Fitting a minibinder to an HPt domain

The site on this HPt domain-containing protein from Thermodesulfobacteriota poses a familiar chemical problem. Phenylalanine, methionine and leucine side chains lie among polar groups, and a binder has to cover the oily ones without stripping the polar ones of their hydrogen bonds. Here a 75-residue minibinder is edited against that surface. All structures and outcomes come from a structure prediction model, and none has been tested experimentally.

Target sequence: MIKNMSQPLSVEKIKTHLAEQFSLPTDQIEMMLPSFLAALRSHMQNLENALEGNNPVLLGRAGHTIKGAFLNLGLDECAQVANCIEEKGKQGDTSIDYRSLVEELRLRLDPLVRI

Starting binder: SEEALIKEIRKKIKALAALAKKLPGDKNVKIAVKFSKDAFKQIKKEPDPKKFEGVSNLYISILEDFIALVDAIAN

Predicted structure:
């Protein structure tokens, strides 16, 4: 199967990254997961709102913000996608398929937000 | 500087705790405040100035996210 299109994110990757960074027990990091995921959902909603508003500058700002959140959680692949949105959005580039980039992020995050 | 990072972290923890008082029954907010304080204790123990700076900046960014989230819920 095409790995890159359907590769979902793992909660374990987030837990490992944060436990290393803060030198805290992974069970304490696990208790924080609802808060980390809520922050990501909020950033995703802002990114989607900017996409629907057809404003590349706002998309670039939302991309910058969610890139920071991805880097904080050790999600480097998602951060790369967000970086593309940020850079192209700041340039006002209208040739980029921003909807596809945002959809890639949403699909990767989908398993983290499932109940 | 280390002093500036510590001052900023403490300021943001105070802001988060103040917002949390508006949501006394929210278990996730209570856990986030406890995490914030415990993580700060660990950061202050870091002897390597370069690692201290990196973890502190990561932590400030996380605190900003928590403050924004809790503020949206409380207001």
């Amino acid at each position: 199967m095409i790995k890159n299109m359907s590769q979902p994110l793992s909660v374990e990757k987030i837990k490992t990254h944060l436990a290393e960074q803060f030198s805290l027990p992974t069970d304490q990091i696990e208790m924080m997961l609802p808060s980390f995921l809520a922050a990501l959902r909020s950033h995703m909603q802002n990114l989607e709102n900017a996409l629907e508003g057809n404003n590349p500058v706002l998309l670039g700002r939302a991309g910058h913000t969610i890139k920071g959140a991805f880097l904080n959680l050790g999600l480097d692949e998602c951060a790369q996608v967000a970086n593309c949105i940020e850079e192209k959005g700041k340039q006002g580039d209208t040739s980029i398929d921003y909807r596809s980039l945002v959809e890639e992020l949403r699909l990767r995050l989908d398993p983290l937000v499932r109940i | 500087s280390e002093e500036a990072l510590i001052k900023e972290i403490r300021k943001k923890i105070k802001a988060l705790a103040a917002l949390a008082k508006k949501l006394p029954g929210d278990k996730n907010v209570k856990i986030a405040v406890k995490f914030s304080k415990d993580a700060f204790k660990q950061i202050k123990k870091e002897p390597d100035p370069k690692k201290f700076e990196g973890v502190s900046n990561l932590y400030i960014s996380i605190l900003e996210d928590f403050i924004a989230l809790v503020d949206a819920i409380a207001n």

The binder meets the target with its second and third helices. Binder Phe35, Ile62 and Phe66 cover a patch formed by target Phe22, Met32 and Phe36, while binder Asp38, Ser61 and Asp65 hydrogen-bond to target Gln28, Asn72 and His43, respectively. Each step edits the best binder so far, called the parent sequence, and is judged against it.

The first step combines Phe35Val, Tyr59Ala and Ile62Glu, and the predicted effect is strongly negative. All three original side chains touch target Phe22, and the variant cannot be placed reliably on the target. Removing two rings and bringing a charge into an oily patch are both plausible causes.

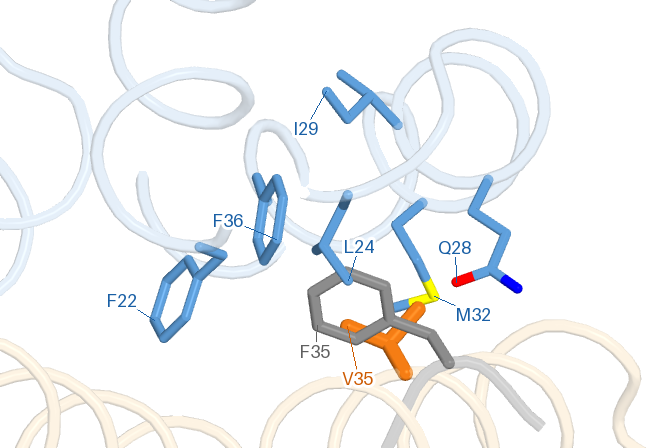
Phe35Val near target Phe22, Leu24, Met32 and Phe36, with the old side chain gray, the new one orange and target residues blue. Each close-up shows one of several predicted models, with close polar atoms joined by dashes; the description keeps to bonds found in a majority of the models.

Ile62Gly alone is expected to reduce affinity sharply. The isoleucine rests against target Phe22 and Phe36, and with glycine no dependable complex emerges. Glycine probably leaves a cavity, and its flexibility may also loosen the third helix.

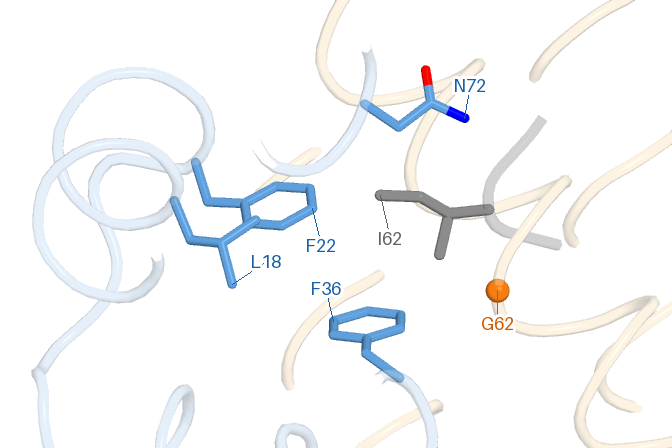
Ile62Gly beside target Leu18, Phe22, Phe36 and Asn72.

For Asn28Glu, Ile31Met and Asp38His together, the predicted effect is large and negative. In the parent, binder Asn28 only grazes the target, Ile31 lies on target Met31 and Met32, and Asp38 bonds to target Gln28. The variant's placement is uncertain, so the loss cannot be traced to one contact.

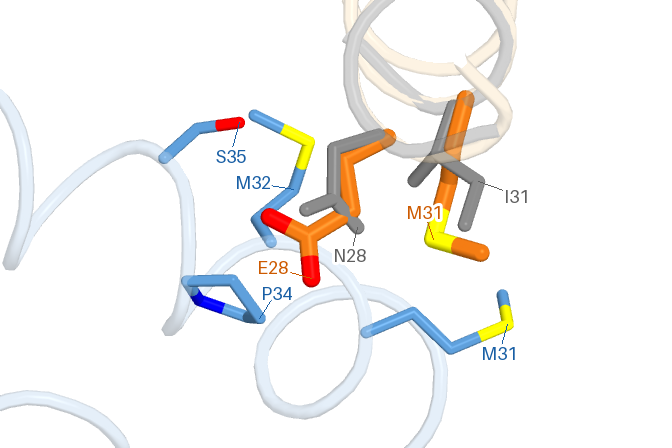
Ile31Met and Asn28Glu, overlaid on the parent's pose, with target Met31, Met32, Pro34 and Ser35.

Pairing Asp38Leu with Ser61Gln is expected to reduce affinity greatly, and leaves no clear binding arrangement. Leucine cannot replace the aspartate's hydrogen bond to target Gln28, and glutamine may be too long to reproduce the serine's bond to target Asn72. Either could matter.

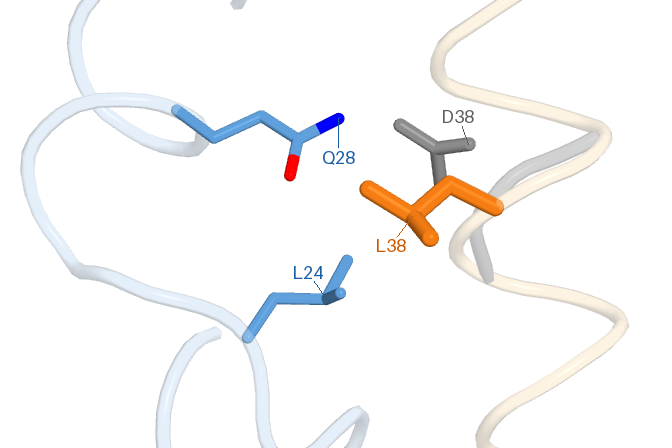
Asp38Leu, overlaid on the parent's pose, near target Leu24 and Gln28.

Glu53Ala with Ile62Val is expected to enhance affinity. Binder position 53 makes no lasting contact in either form. At position 62, valine keeps target Phe36 and touches target Asn72 in place of Phe22, remaining branched and nonpolar. These contacts do not clearly explain the gain. Both edits enter the parent sequence.

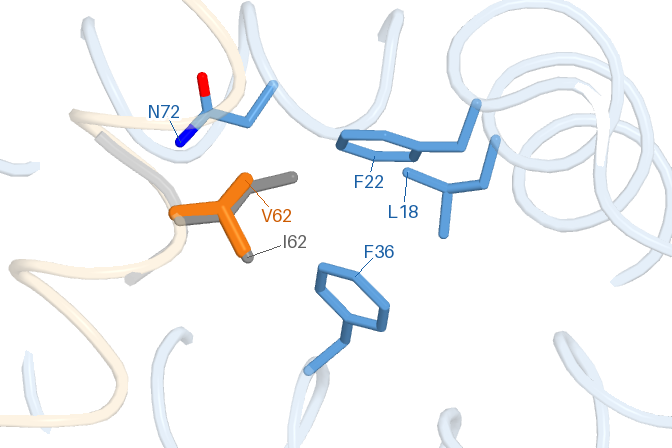
Ile62Val among target Leu18, Phe22, Phe36 and Asn72.

The next step, Gln42Ala with Ile43Ala, has a strongly negative predicted effect. Binder Gln42 lies against the target loop at Ser23 and Leu24, and binder Ile43 against target Phe22. Alanines are probably too short to cover this area, and the variant finds no settled position.

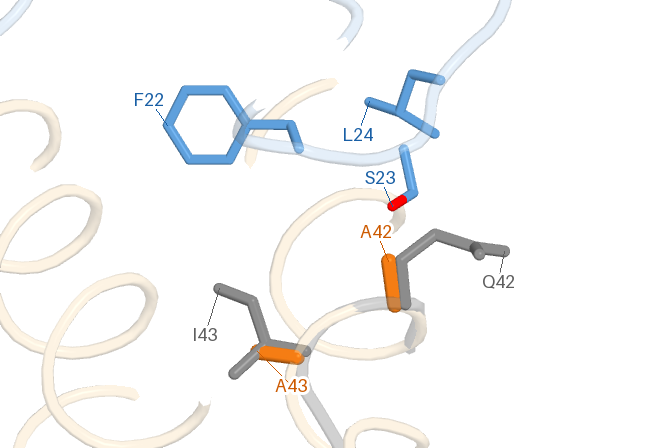
Gln42Ala and Ile43Ala, overlaid on the parent's pose, with target Phe22, Ser23 and Leu24.

Together, Asp38Gly, Ala39Val and Leu58His are expected to reduce affinity severely, with no trustworthy complex to inspect. Glycine removes the side chain that bonds to target Gln28. Binder Ala39 and Leu58 both touch target Phe22, so added bulk at one and added polarity at the other may also disturb the fit.

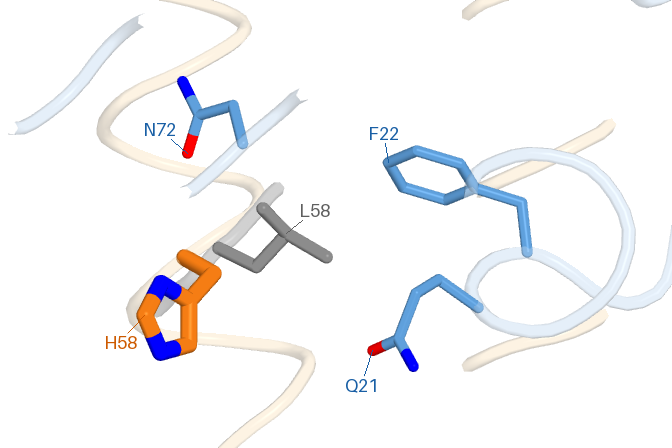
Leu58His, overlaid on the parent's pose, beside target Gln21, Phe22 and Asn72.

With Lys34Tyr, Tyr59Leu and Asp65Phe, the predicted effect is strongly negative. In the parent, Lys34 brushes target Gln28, Tyr59 meets target Phe22, and Asp65 touches target Ala39 and bonds to target His43. Phenylalanine cannot keep that bond and may be hard to accommodate, but the variant's geometry is too uncertain to assign blame.

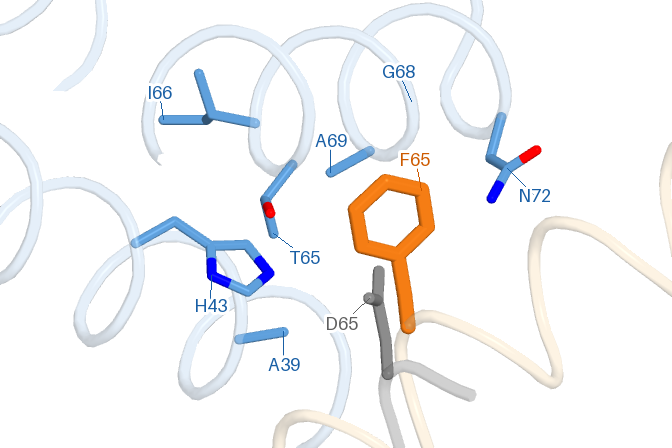
Asp65Phe near target Ala39, His43, Ala69 and Asn72.

Ile31Leu, Lys34Val and Asp38Phe are jointly expected to reduce affinity by a wide margin, and no reliable docking results. The edits reshape the side chain on target Met31 and Met32 and remove the hydrogen bond to target Gln28. Every variant lacking binder Asp38 fares poorly, which suggests that the bond matters, although each carries other edits too.

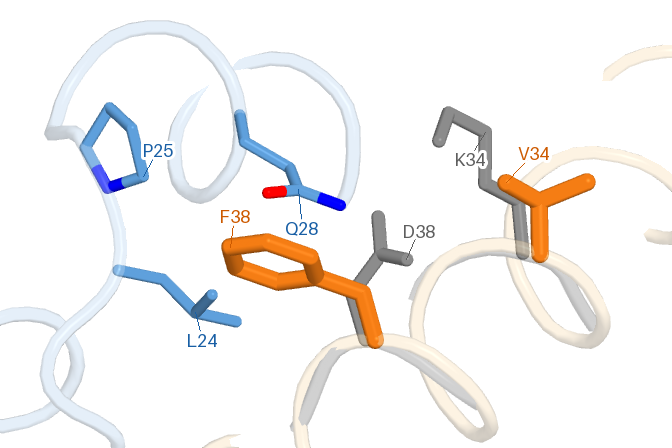
Asp38Phe and Lys34Val, overlaid on the parent's pose, with target Leu24, Pro25 and Gln28.

Tyr59Leu on its own is expected to enhance affinity greatly. Leucine touches target Phe22 just as tyrosine does, while binder Phe35 gains contact with target Ile29 and binder Val55 with target Phe22. A smaller, wholly nonpolar side chain may let both helices settle more closely. The edit joins the parent sequence. Its earlier appearance alongside Lys34Tyr and Asp65Phe shows how a combination can hide a useful edit.

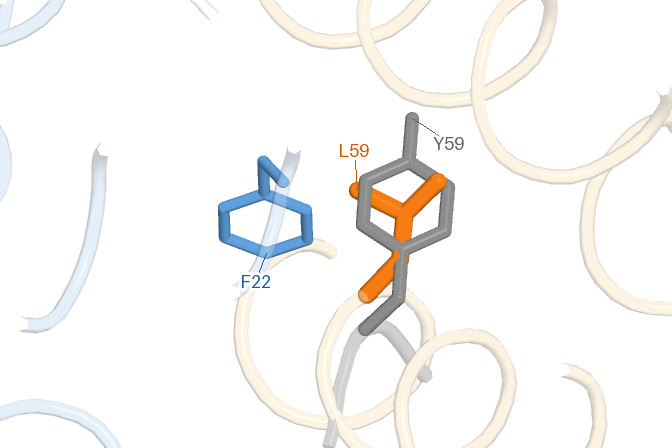
Tyr59Leu next to target Phe22.

The predicted effect of Gln42Ile with Asp65Ser is large and negative. The parent's Gln42 touches target Ser23 and its Asp65 bonds to target His43, whereas the variant has no well-defined placement. Isoleucine may suit the loop poorly, and serine may be too short to reach across the interface.

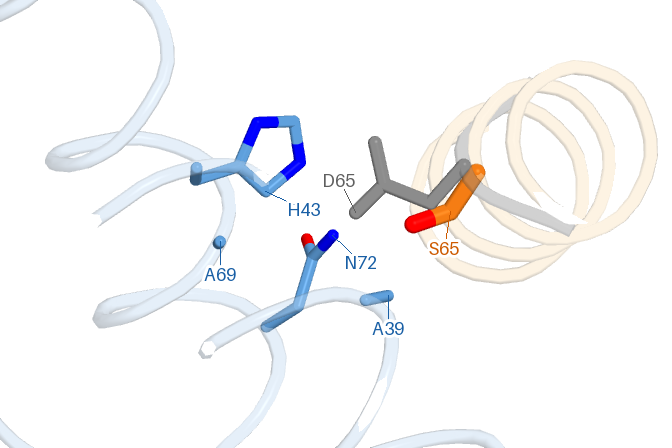
Asp65Ser, overlaid on the parent's pose, near target Ala39, His43, Ala69 and Asn72.

A single edit, Ala32Glu, is expected to reduce affinity sharply. The alanine's methyl group sits directly against target Met32, and with glutamate no convincing complex forms. The likely reason is that this snug, nonpolar spot offers neither room for a longer side chain nor a partner for its charge.

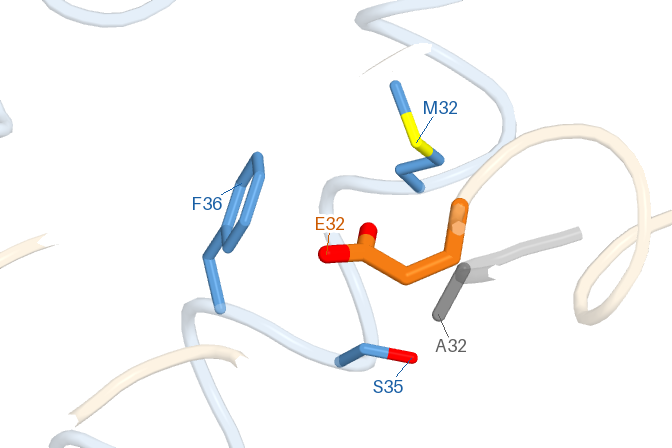
Ala32Glu with target Met32, Ser35 and Phe36.

Combining Asn28Tyr, Val62Leu and Asp65Asn has a strongly negative predicted effect. Tyrosine reaches target Pro34, leucine keeps target Phe36 while exchanging Asn72 for Phe22, and asparagine retains the hydrogen bond to target His43 but packs less against it. Binder Asp38 and Ile43 also gain packing on target Gln28 and Phe22, respectively. The contacts do not account for so large a loss, a reminder that touching more of the target need not make a better design.

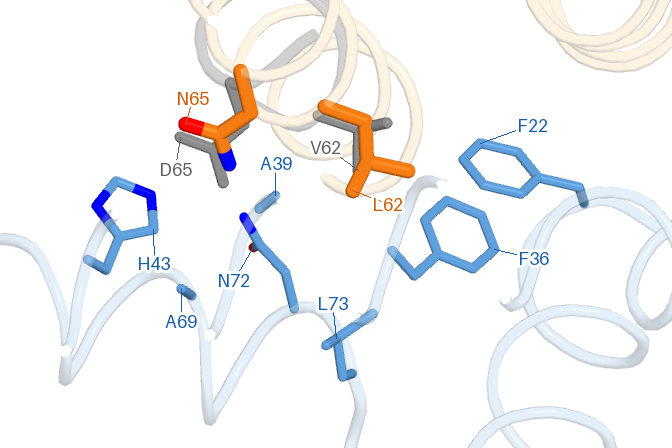
Val62Leu and Asp65Asn among target Phe22, Phe36, His43 and Asn72.

Val62Ile, which restores the starting residue, is expected to leave affinity about unchanged. Isoleucine adds target Phe22 to the valine's contacts, and binder Ile43 gains that ring as binder Val55 loses it. The two side chains seem interchangeable in this background, which cautions against crediting valine alone for the earlier gain with Glu53Ala. The parent sequence keeps valine.

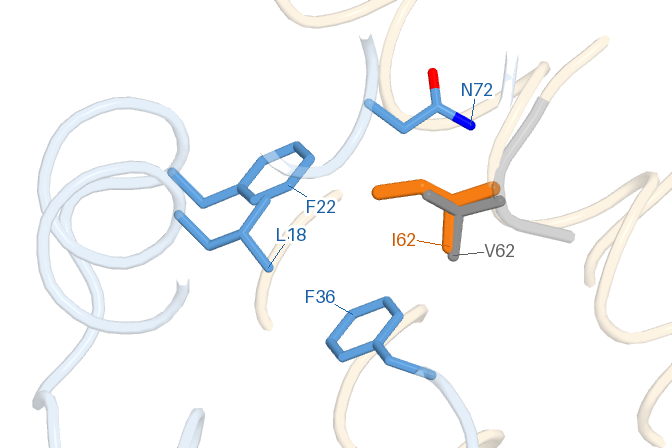
Val62Ile beside target Leu18, Phe22, Phe36 and Asn72.

For Leu59Trp with Phe66Trp, the predicted effect is heavily negative. Binder Leu59 meets target Phe22, and binder Phe66 covers target Met32, Ser35 and Phe36. The variant cannot be positioned with confidence, perhaps because two bulky indole rings overfill the middle of the interface.

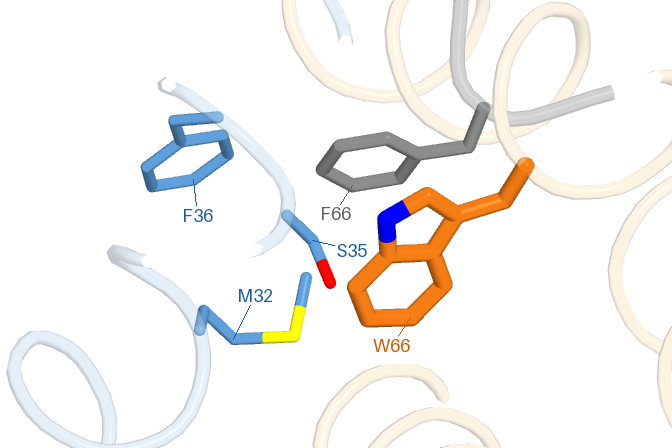
Phe66Trp near target Met32, Ser35 and Phe36.

Asp65Met, Phe66Leu and Val70Tyr together have a positive predicted effect. Methionine gives up the bond to target His43 and lies against target Phe36, Ala39 and Ala69, a nonpolar surface suited to a flexible, oily chain. Leucine keeps target Met32 and Phe36 but releases Ser35. Tyrosine, replacing a valine with no steady contact, now rests on that target serine and hydrogen-bonds to it.

Elsewhere, binder Ile43 gains target Phe22, binder Leu69 gains target Ser35, and binder Ser61 adds a backbone hydrogen bond with target Asn72. The new contacts plausibly outweigh the lost bond, though no single edit can take the credit. All three pass into the parent sequence.

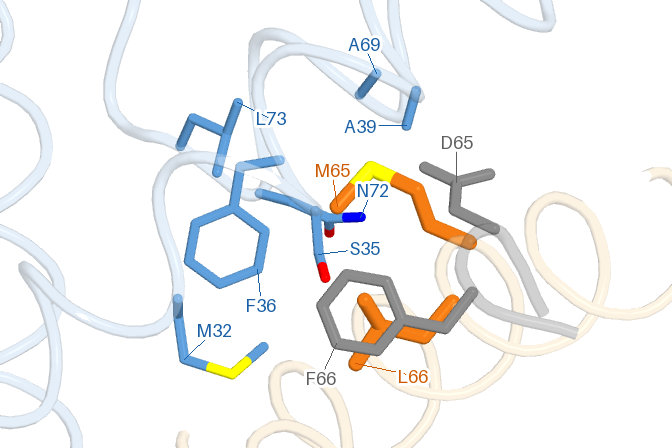
Asp65Met and Phe66Leu with target Met32, Ser35, Phe36, Ala39 and Ala69.

Gln42Leu with Leu66Lys is expected to reduce affinity greatly, and the binding geometry becomes uncertain. Lysine brings a charge to the spot where leucine meets target Met32 and Phe36, which is probably costly. Replacing the glutamine beside target Ser23 may contribute as well.

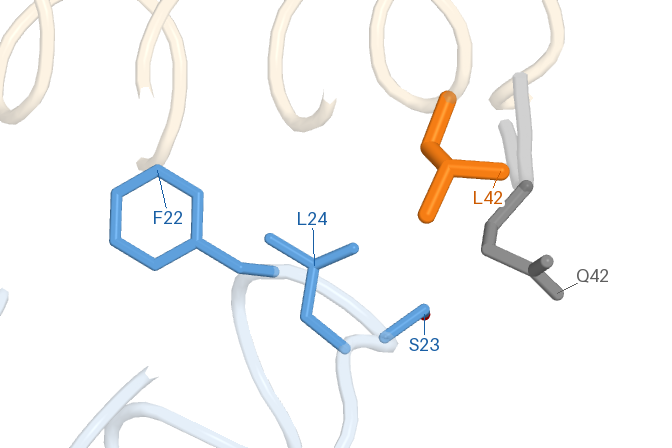
Gln42Leu beside target Phe22, Ser23 and Leu24.

The predicted effect of Val55Lys with Leu69Trp is roughly neutral. Binder position 55 only skims target Gln21 and Phe22 in either form, so the lysine's charge can probably stay in water. Tryptophan keeps target Ala38 and trades target Ser35 for Ala39 and Ser42, suggesting spare room at this edge. Neither edit is carried forward.

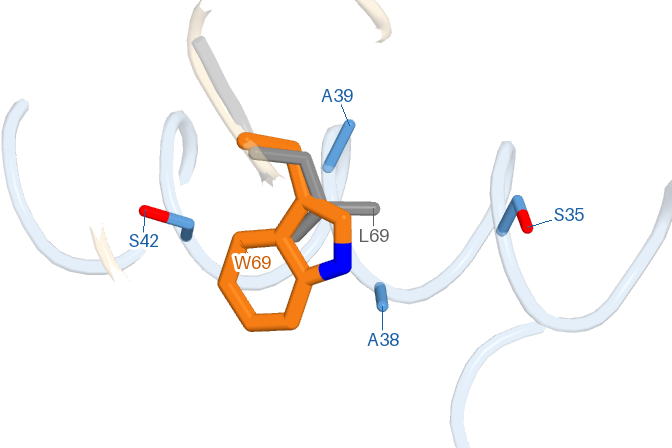
Leu69Trp near target Ser35, Ala38, Ala39 and Ser42.

Asn28Met with Ala39Leu is expected to reduce affinity steeply. Methionine makes fuller contact with target Pro34 and Ser35, leucine still touches target Phe22, and binder Leu69 gains target Ala39. However, binder Gln42 loses target Ser23, binder Ile43 loses target Phe22, and binder Ser61 loses a hydrogen bond to target Asn72. The larger residue at binder position 39 may wedge its neighbours away, though the two edits are not tested separately.

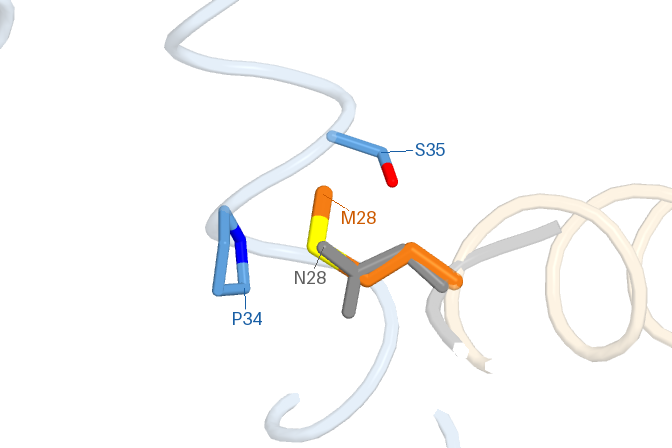
Asn28Met with target Pro34 and Ser35.

The best design of the series carries Glu53Ala, Tyr59Leu, Ile62Val, Asp65Met, Phe66Leu and Val70Tyr. Its interface is modelled with confidence, and it is expected to bind far better than the starting design.

Final binder: SEEALIKEIRKKIKALAALAKKLPGDKNVKIAVKFSKDAFKQIKKEPDPKKFAGVSNLLISVLEMLIALYDAIAN

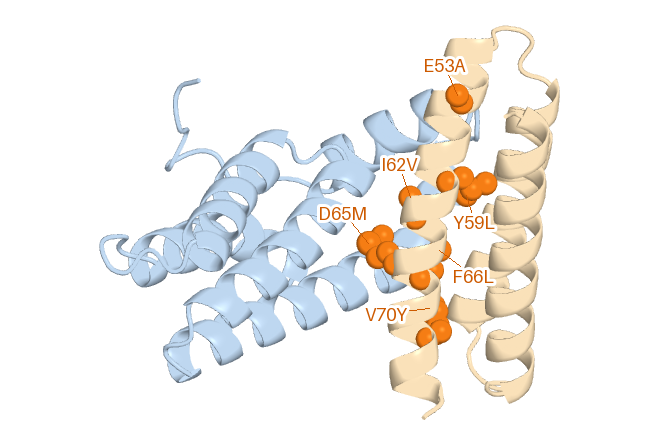
The whole final complex, with the target pale blue, the binder pale orange and side chains that differ from the start as orange spheres.

For this target, the predictions favor a closely fitted nonpolar cover over target Phe22, Met32 and Phe36. Binder Phe35 spans all three, supported by Ile31, Ile43 and Leu58. Medium-sized aliphatic side chains complete the binder's core: leucine at 59, which has the clearest support from a single edit, valine or isoleucine at 62, and methionine at 65 with leucine at 66, a pair favored together with tyrosine at 70. Alanine suits binder position 32, and probably 39.

Around that core, the predictions favor polar partners: binder Asp38 for target Gln28, Gln42 for target Ser23, Ser61 for target Asn72 and Tyr70 for target Ser35. Evidence for these comes from combined edits and is less certain. Binder positions 55 and 69 appear more tolerant. The changes to avoid, as far as these variants show, are charges at binder positions 32, 62 and 66, glycine at 62, extra bulk at 39, paired tryptophans at 59 and 66, and trimming both 42 and 43 to alanine.